The starting design was a 122-residue nanobody, modelled against a DUF1292 domain-containing protein from Paenibacillus. It sat across a helical face of the target, with its CDR3 loop running alongside a neighbouring strand.

Target sequence: MTEQNSSQELKEVHIQQAQMTRDENGAYLGQVVFGVDGQSSIYEITFHSKKGKEWDYSLHFAGEPRLEEEMLQMDSWIEENDDLFDYLLDAAWSKLPE

Starting nanobody: QVQLQESGGGLVQAGGSLRLSCAASGNTSGIGRMGWYRQAPGKERELVAGIGRFGRTKYADSVKGRFTISRDNAKNTVYLQMNSLKPEDTAVYYCAVTLYNSDVYIPTSTYWGQGTQVTVSS

A model of the two together, with the target as the first chain:
Amino acid sequence: MTEQNSSQELKEVHIQQAQMTRDENGAYLGQVVFGVDGQSSIYEITFHSKKGKEWDYSLHFAGEPRLEEEMLQMDSWIEENDDLFDYLLDAAWSKLPE
Amino acid sequence: QVQLQESGGGLVQAGGSLRLSCAASGNTSGIGRMGWYRQAPGKERELVAGIGRFGRTKYADSVKGRFTISRDNAKNTVYLQMNSLKPEDTAVYYCAVTLYNSDVYIPTSTYWGQGTQVTVSS
């Protein structure tokens, strides 16, 4: 059944920078800087994968440190939401040089 | 607006195989993650397998090694090969896709198919 998006407040994630490079061993190193509606915080997520199939990430504040609780909530949201994870990863991947 | 057309469900004996397909049509230029979810009676809908635009896959632990997800971006179609089926795989299987807006992600922008029944008899 089609579900409608009528019962929850929407939060938007806004990408400010994205890049993807390969290191000396051919592994993928991605970076995305993004903001979230309702927060003044700006986040940096970095991605790593040896072969482009399995991915690790780390999350940091892009500017001045903010509340640790915000970081933990954002990390949980990313870890629990594959659509958000893949949205951010795909943004980085689309910047991969030829 | 995206329309999803699922196919490939049905009745199968335990140990058997089925292949589900889901073709997306309409405004498909922004399709990101595609996947399959399932819902058995009295249970919440759960992820079975998902695949990102560039090939990242994720599987529920209960199907790892038995199910394989793949996609054909030229046809905007996602597939689920289901092998070694068990009665506990019985459920309605839903195709799902996420459309990307330009530089904005909205957490609830997933489109769902109408579902296809998979029944595995012992």

Residues are numbered sequentially along each chain, not by an antibody scheme. The binder's Arg33, Arg56 and Lys58 faced an acidic patch formed by target Asp82, Asp83 and Asp86, while its Phe54 lay against target Asp90 and Trp93. In CDR3, Tyr100 rested on the helix, and Asp103 and Tyr105 made backbone hydrogen bonds with target Ile15 and Val13, respectively.

All structures and mutational effects described here were computed predictions, not measurements. Each step was compared with its parent, the best design up to that point.

## Step 1: P107Y

The status of P107Y was a fall in predicted affinity relative to the parent. Pro107, in CDR3, had rested against target Lys11, whereas the tyrosine variant could not be placed reliably. Proline restricts the backbone and may have helped shape the loop, although the bulk of tyrosine could also have been responsible.

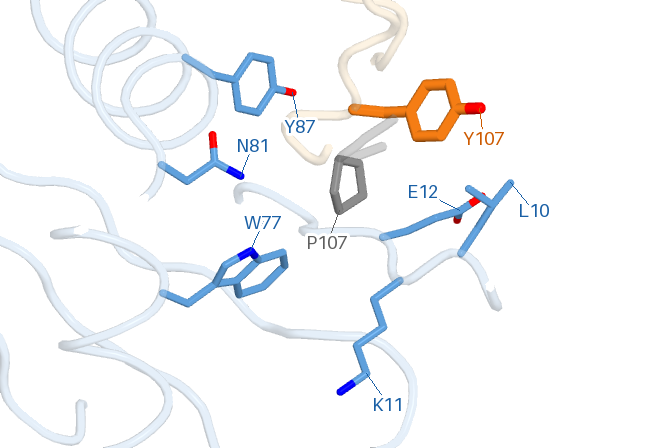
P107Y overlaid on the parent's pose, with the old side chain gray, the new one orange and target residues, including Leu10, Lys11 and Glu12, blue. Throughout, dashed lines are the polar contacts of just the one model drawn; only those that persist from model to model count as bonds in the text.

## Step 2: S102R

With S102R, the modelled association seemed to deteriorate. Ser102 in CDR3 had only grazed target Tyr87. Arginine made a backbone hydrogen bond to that residue but found no salt bridge. Meanwhile, binder Arg56 lost its salt bridge to target Asp86 and its contact with Trp55, and binder Lys58 lost its packing against Asp82. These losses probably outweighed the local gain.

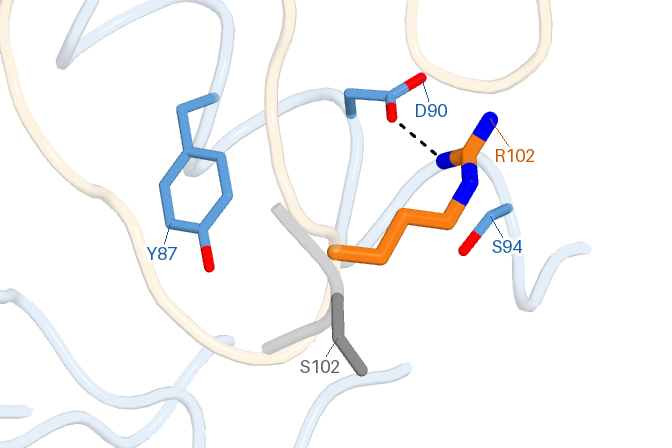
S102R beside target Tyr87, Asp90 and Ser94.

## Step 3: Y100L

The mutation here was Y100L, and predicted binding worsened. Tyr100 had lain against target Tyr87 and Asp90, hydrogen-bonding to the latter. With leucine, no dependable binding arrangement emerged, suggesting that a hydrophobic side chain alone could not replace the flat ring and its hydroxyl.

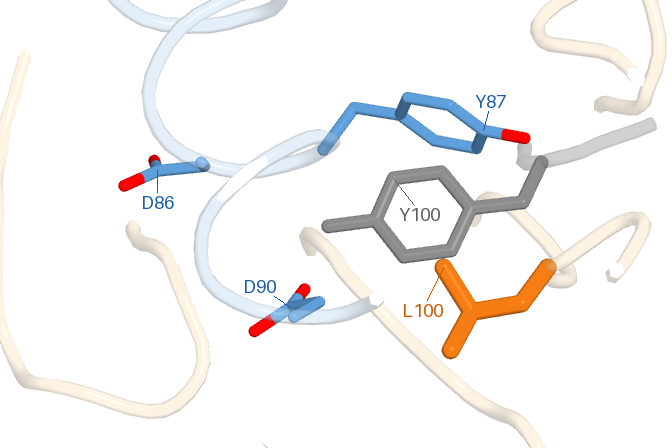
Y100L near target Asp86, Tyr87 and Asp90.

## Step 4: V104H

For V104H, predicted affinity improved over the parent. Val104 in CDR3 had touched target Glu12 and His14. Histidine gave up the Glu12 contact but both packed against and hydrogen-bonded to His14, keeping the backbone bond to target Tyr87. The new polar interaction plausibly explained the gain, despite lost packing at binder Thr98 and Thr108. This variant became the parent.

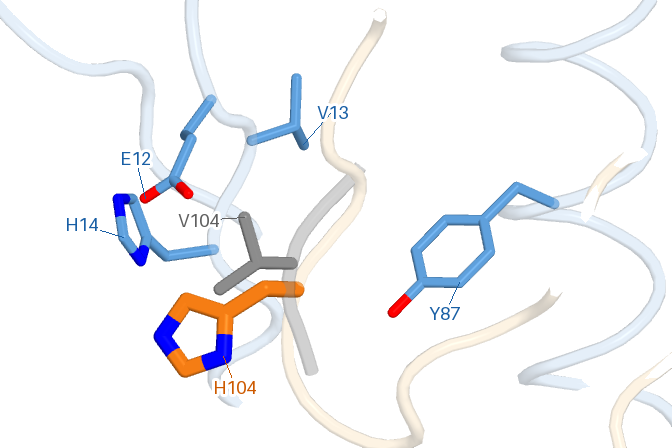
V104H among target Glu12, Val13, His14 and Tyr87.

## Step 5: R33I

With R33I, the computed association appeared to deteriorate sharply. Arg33 in CDR1 had formed salt bridges with target Asp82, Asp83 and Asp86 in this parent. Isoleucine, shorter and uncharged, could offer none of them, which may be why the variant had no well-defined position on the target.

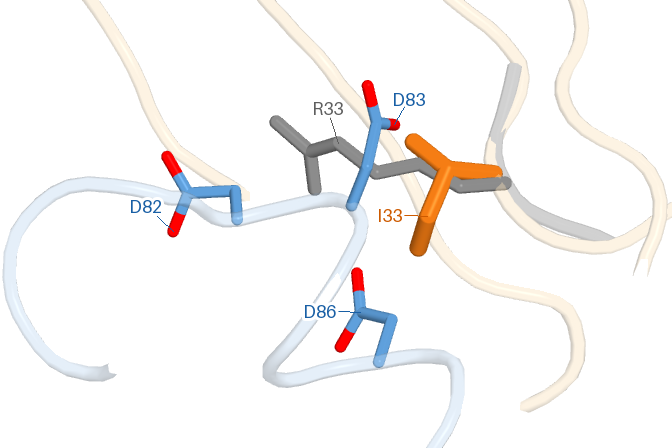
R33I overlaid on the parent's pose, facing target Asp82, Asp83 and Asp86.

## Step 6: Y105L

The consequence of Y105L was weaker predicted binding. Tyr105 had joined the two parts of the site, pairing with the backbone of target Val13 while contacting Val13, Asp83, Leu84 and Tyr87. The variant docked differently, with leucine merely brushing Tyr87 and Asp90. The tyrosine ring thus seemed to anchor CDR3 between strand and helix.

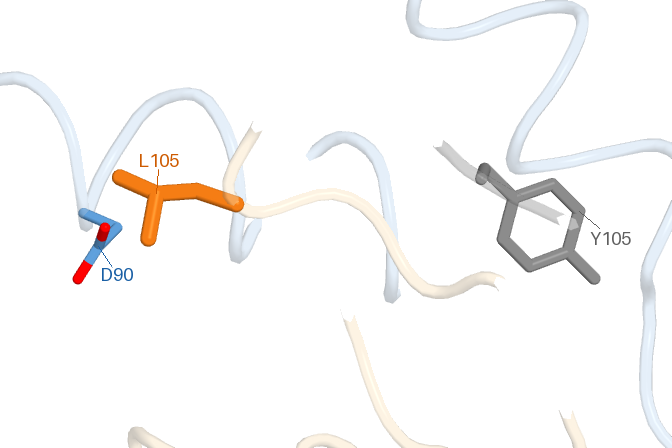
Y105L near target Asp90, with the parent overlaid on the variant's pose.

## Step 7: Y100V

Y100V left predicted affinity greatly diminished. In this parent, Tyr100 had hydrogen-bonded to target Asp90 and the backbone of Asp86, besides packing against Tyr87 and Asp90. The valine variant yielded no trustworthy complex. A short, branched side chain presumably could not span this stretch of helix, in keeping with the result for leucine.

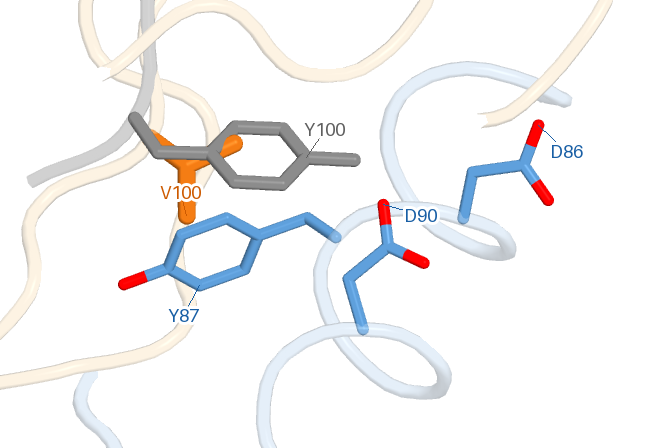
Y100V overlaid on the parent's pose, with target Asp86, Tyr87 and Asp90.

## Step 8: H104I

With H104I, the modelled association seemed to weaken. Isoleucine restored valine-like packing against target Glu12 and His14 and kept the backbone bond to Tyr87, but lost the hydrogen bond to His14. Binder Tyr105 regained a bond to target Asn81, apparently without compensating. The comparison again pointed to a preference for a polar side chain at position 104.

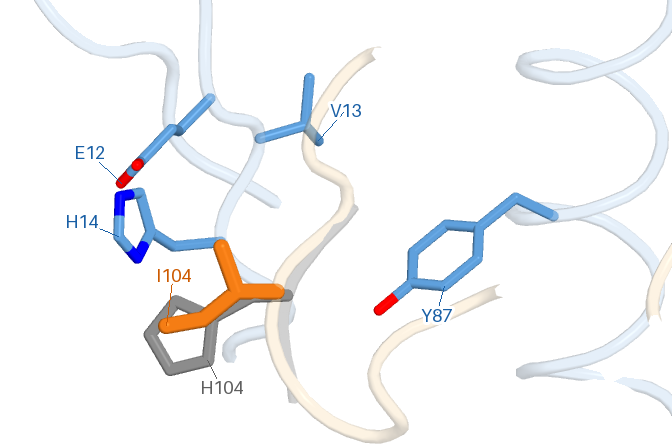
H104I among target Glu12, Val13, His14 and Tyr87.

## Step 9: R56T

Next came R56T, and predicted binding worsened. Arg56 in CDR2 had formed salt bridges with target Asp82 and Asp86 and leaned on Phe85; threonine offered only a hydrogen bond to Asp86. Binder Arg53 gained a salt bridge to target Asp90, while Tyr100 lost its hold on that residue and moved its other hydrogen bond from the backbone of Asp86 to that of Asp83. The rearrangement seemingly did not replace the reach and charge of Arg56.

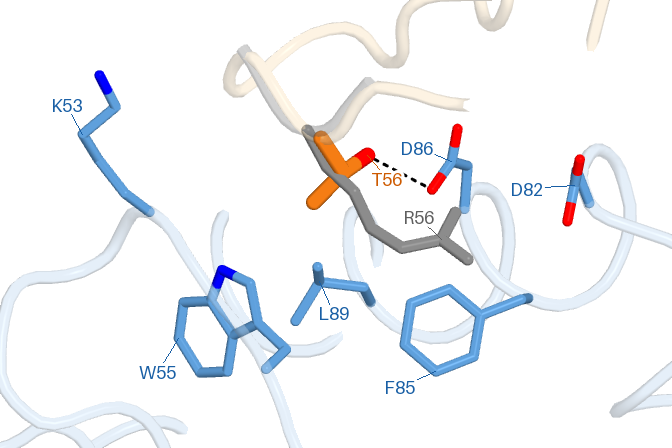
R56T near target Trp55, Asp82, Phe85 and Asp86.

## Step 10: Y100W

The status of Y100W was a rise in predicted affinity. Tryptophan gave up the tyrosine's hydrogen bonds, made one to target Asp83, and spread across Asp83, Asp86, Tyr87 and Asp90. Binder Arg53 gained a salt bridge to Asp90, and Thr98 and Tyr105 added contacts with Asp83, although Arg33 lost its bridges to Asp82 and Asp83.

Taken with leucine and valine, the result suggested that this position favored a broad aromatic surface with a hydrogen-bond donor. Y100W+V104H became the parent.

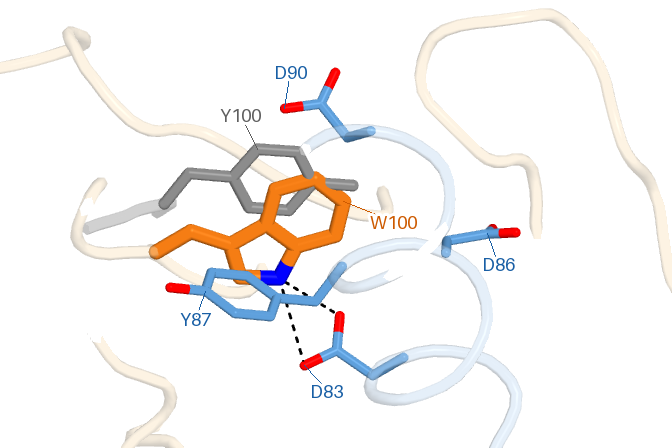
Y100W beside target Asp83, Asp86, Tyr87 and Asp90.

## Step 11: N101M

With N101M, the computed association seemed to hold. Both asparagine and methionine at this CDR3 position engaged target Tyr87 through a backbone hydrogen bond, so the side chain probably mattered little. The mutation was not carried forward.

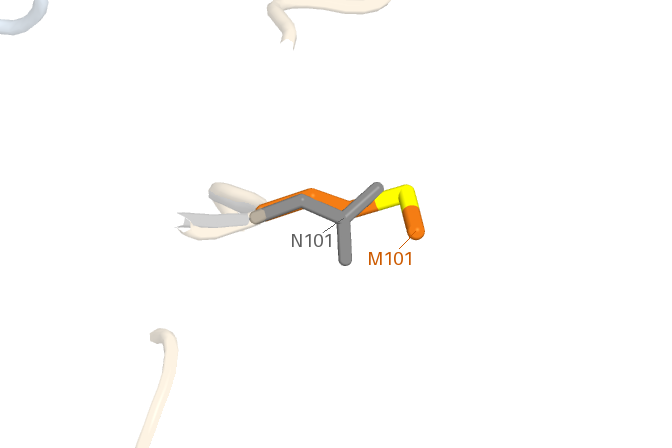
N101M, with no target residue near enough to be drawn.

## Step 12: H104S

The mutation here was H104S, and predicted binding improved. In the tryptophan-bearing parent, His104 still touched target His14 but no longer hydrogen-bonded to it. Serine instead contacted target Glu12 and formed a hydrogen bond there, preserving the backbone bond to Tyr87. A hydroxyl suits a carboxylate, and recovering a polar partner was a likely source of the gain. Ser104 was carried forward with Trp100.

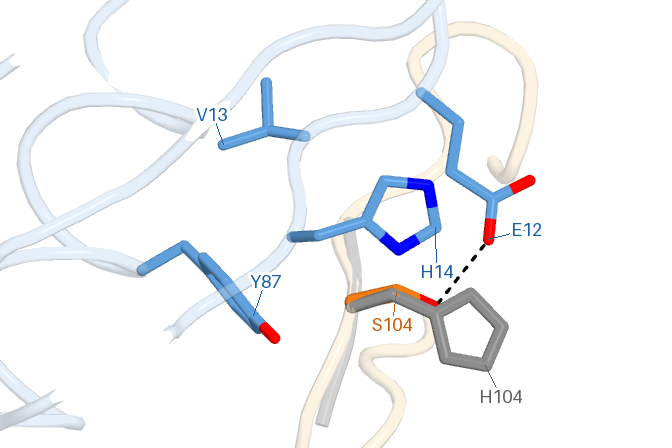
H104S among target Glu12, Val13, His14 and Tyr87.

## Step 13: G52Y

For G52Y, predicted affinity fell far below that of the parent. Gly52 in CDR2 had scarcely reached target Asp86, whereas tyrosine packed against it and hydrogen-bonded to it. Binder Arg33, however, lost its packing on Asp82 and Asp86 and exchanged its Asp86 salt bridge for one to Asp83. The ring may have crowded the arginine aside, so that new contacts came at the expense of established ones.

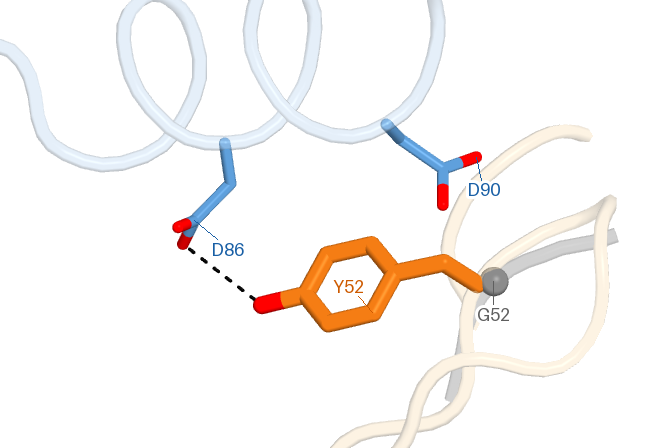
G52Y near target Asp86 and Asp90, with the parent overlaid on the variant's pose.

## Step 14: R33I

With R33I, now made in the Trp100 and Ser104 background, the modelled association again seemed to deteriorate. Isoleucine touched target Asp82 and Asp83 and made a backbone hydrogen bond to the latter, but the arginine's packing and salt bridge with Asp86 disappeared. Binder Arg53 and Phe54 picked up contacts with Asp86, and Ser104 with His14. The penalty was less severe than in step 5, perhaps because this parent depended less on the salt bridges of Arg33.

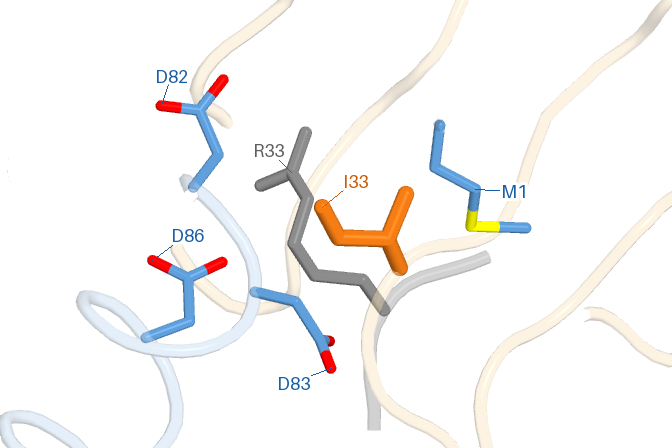
R33I facing target Asp82, Asp83 and Asp86.

## Step 15: Y105S

The consequence of Y105S was much weaker predicted binding. Tyr105 had been nestled among target Leu10, Val13, Asp83, Leu84 and Tyr87, with hydrogen bonds to Asn81 and Asp83. The serine variant could not be docked with any certainty. Since neither a small hydroxyl-bearing residue nor the earlier leucine had sufficed, the site appeared to need the size and shape of the ring.

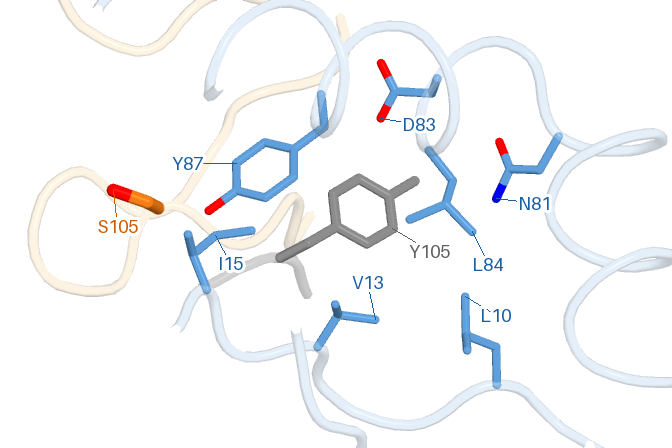
Y105S overlaid on the parent's pose, among target Leu10, Val13, Asn81, Asp83, Leu84 and Tyr87.

## Step 16: W100T

W100T left predicted affinity sharply reduced. Where Trp100 had covered the target helix from Asp83 to Asp90, threonine made no consistent contact, and the nanobody shifted. Binder Arg33 lost its salt bridge to Asp86 and its packing on Asp83 and Asp86, and new contacts from Arg53, Phe54 and Arg56 did not compensate. A polar group without the aromatic surface seemed insufficient here.

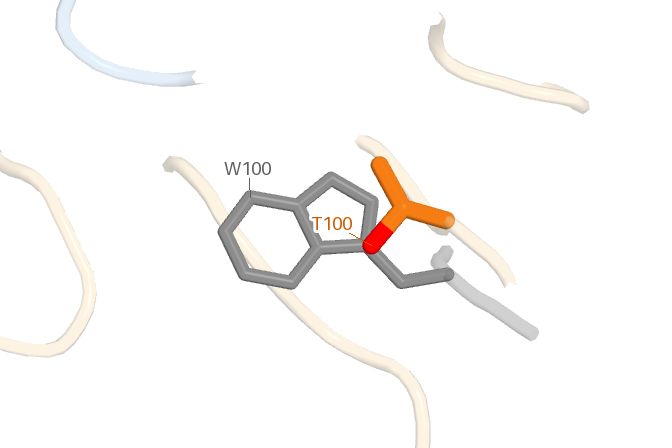
W100T, with the parent overlaid on the variant's pose and no target residue near enough to be drawn.

## The resulting design

The best design was that of step 12, carrying Y100W+V104S relative to the start. It was predicted to bind far better than the starting nanobody, and its interface was modelled with confidence.

Final nanobody: QVQLQESGGGLVQAGGSLRLSCAASGNTSGIGRMGWYRQAPGKERELVAGIGRFGRTKYADSVKGRFTISRDNAKNTVYLQMNSLKPEDTAVYYCAVTLWNSDSYIPTSTYWGQGTQVTVSS

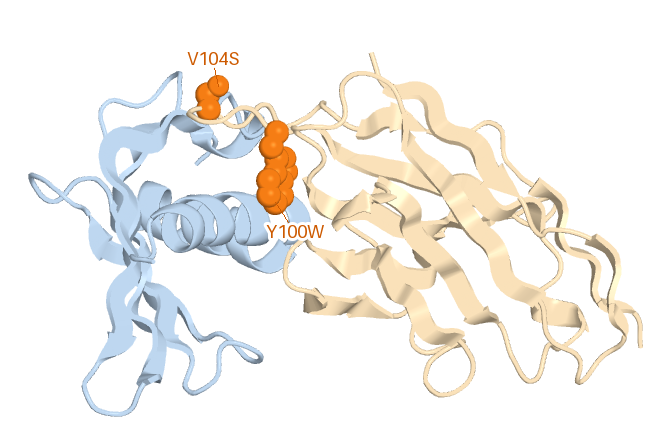
The final complex, with the target pale blue, the binder pale orange and the side chains of Y100W+V104S as orange spheres.

On this target, the predictions favored a binder with two aromatic anchors in CDR3: tryptophan at position 100, across the helix, and tyrosine at 105, between helix and strand. Backbone bonds from binder residues 103 and 105 held the strand. Between them, position 104 did best with a polar side chain able to hydrogen-bond, as serine did with target Glu12. Around the target's Asp82, Asp83 and Asp86, the predictions favored long, positively charged side chains, specifically arginine at 33 and 56. Binder Arg53, Phe54 and Lys58 added salt bridges or packing, although none was varied.

The changes to avoid, by the same predictions, were smaller, non-aromatic residues at 100 or 105, aliphatic residues at 104, and short, neutral replacements for Arg33 or Arg56. Added bulk or charge was not helpful everywhere: glycine at 52 and proline at 107 were both preferred to tyrosine, and serine at 102 to arginine.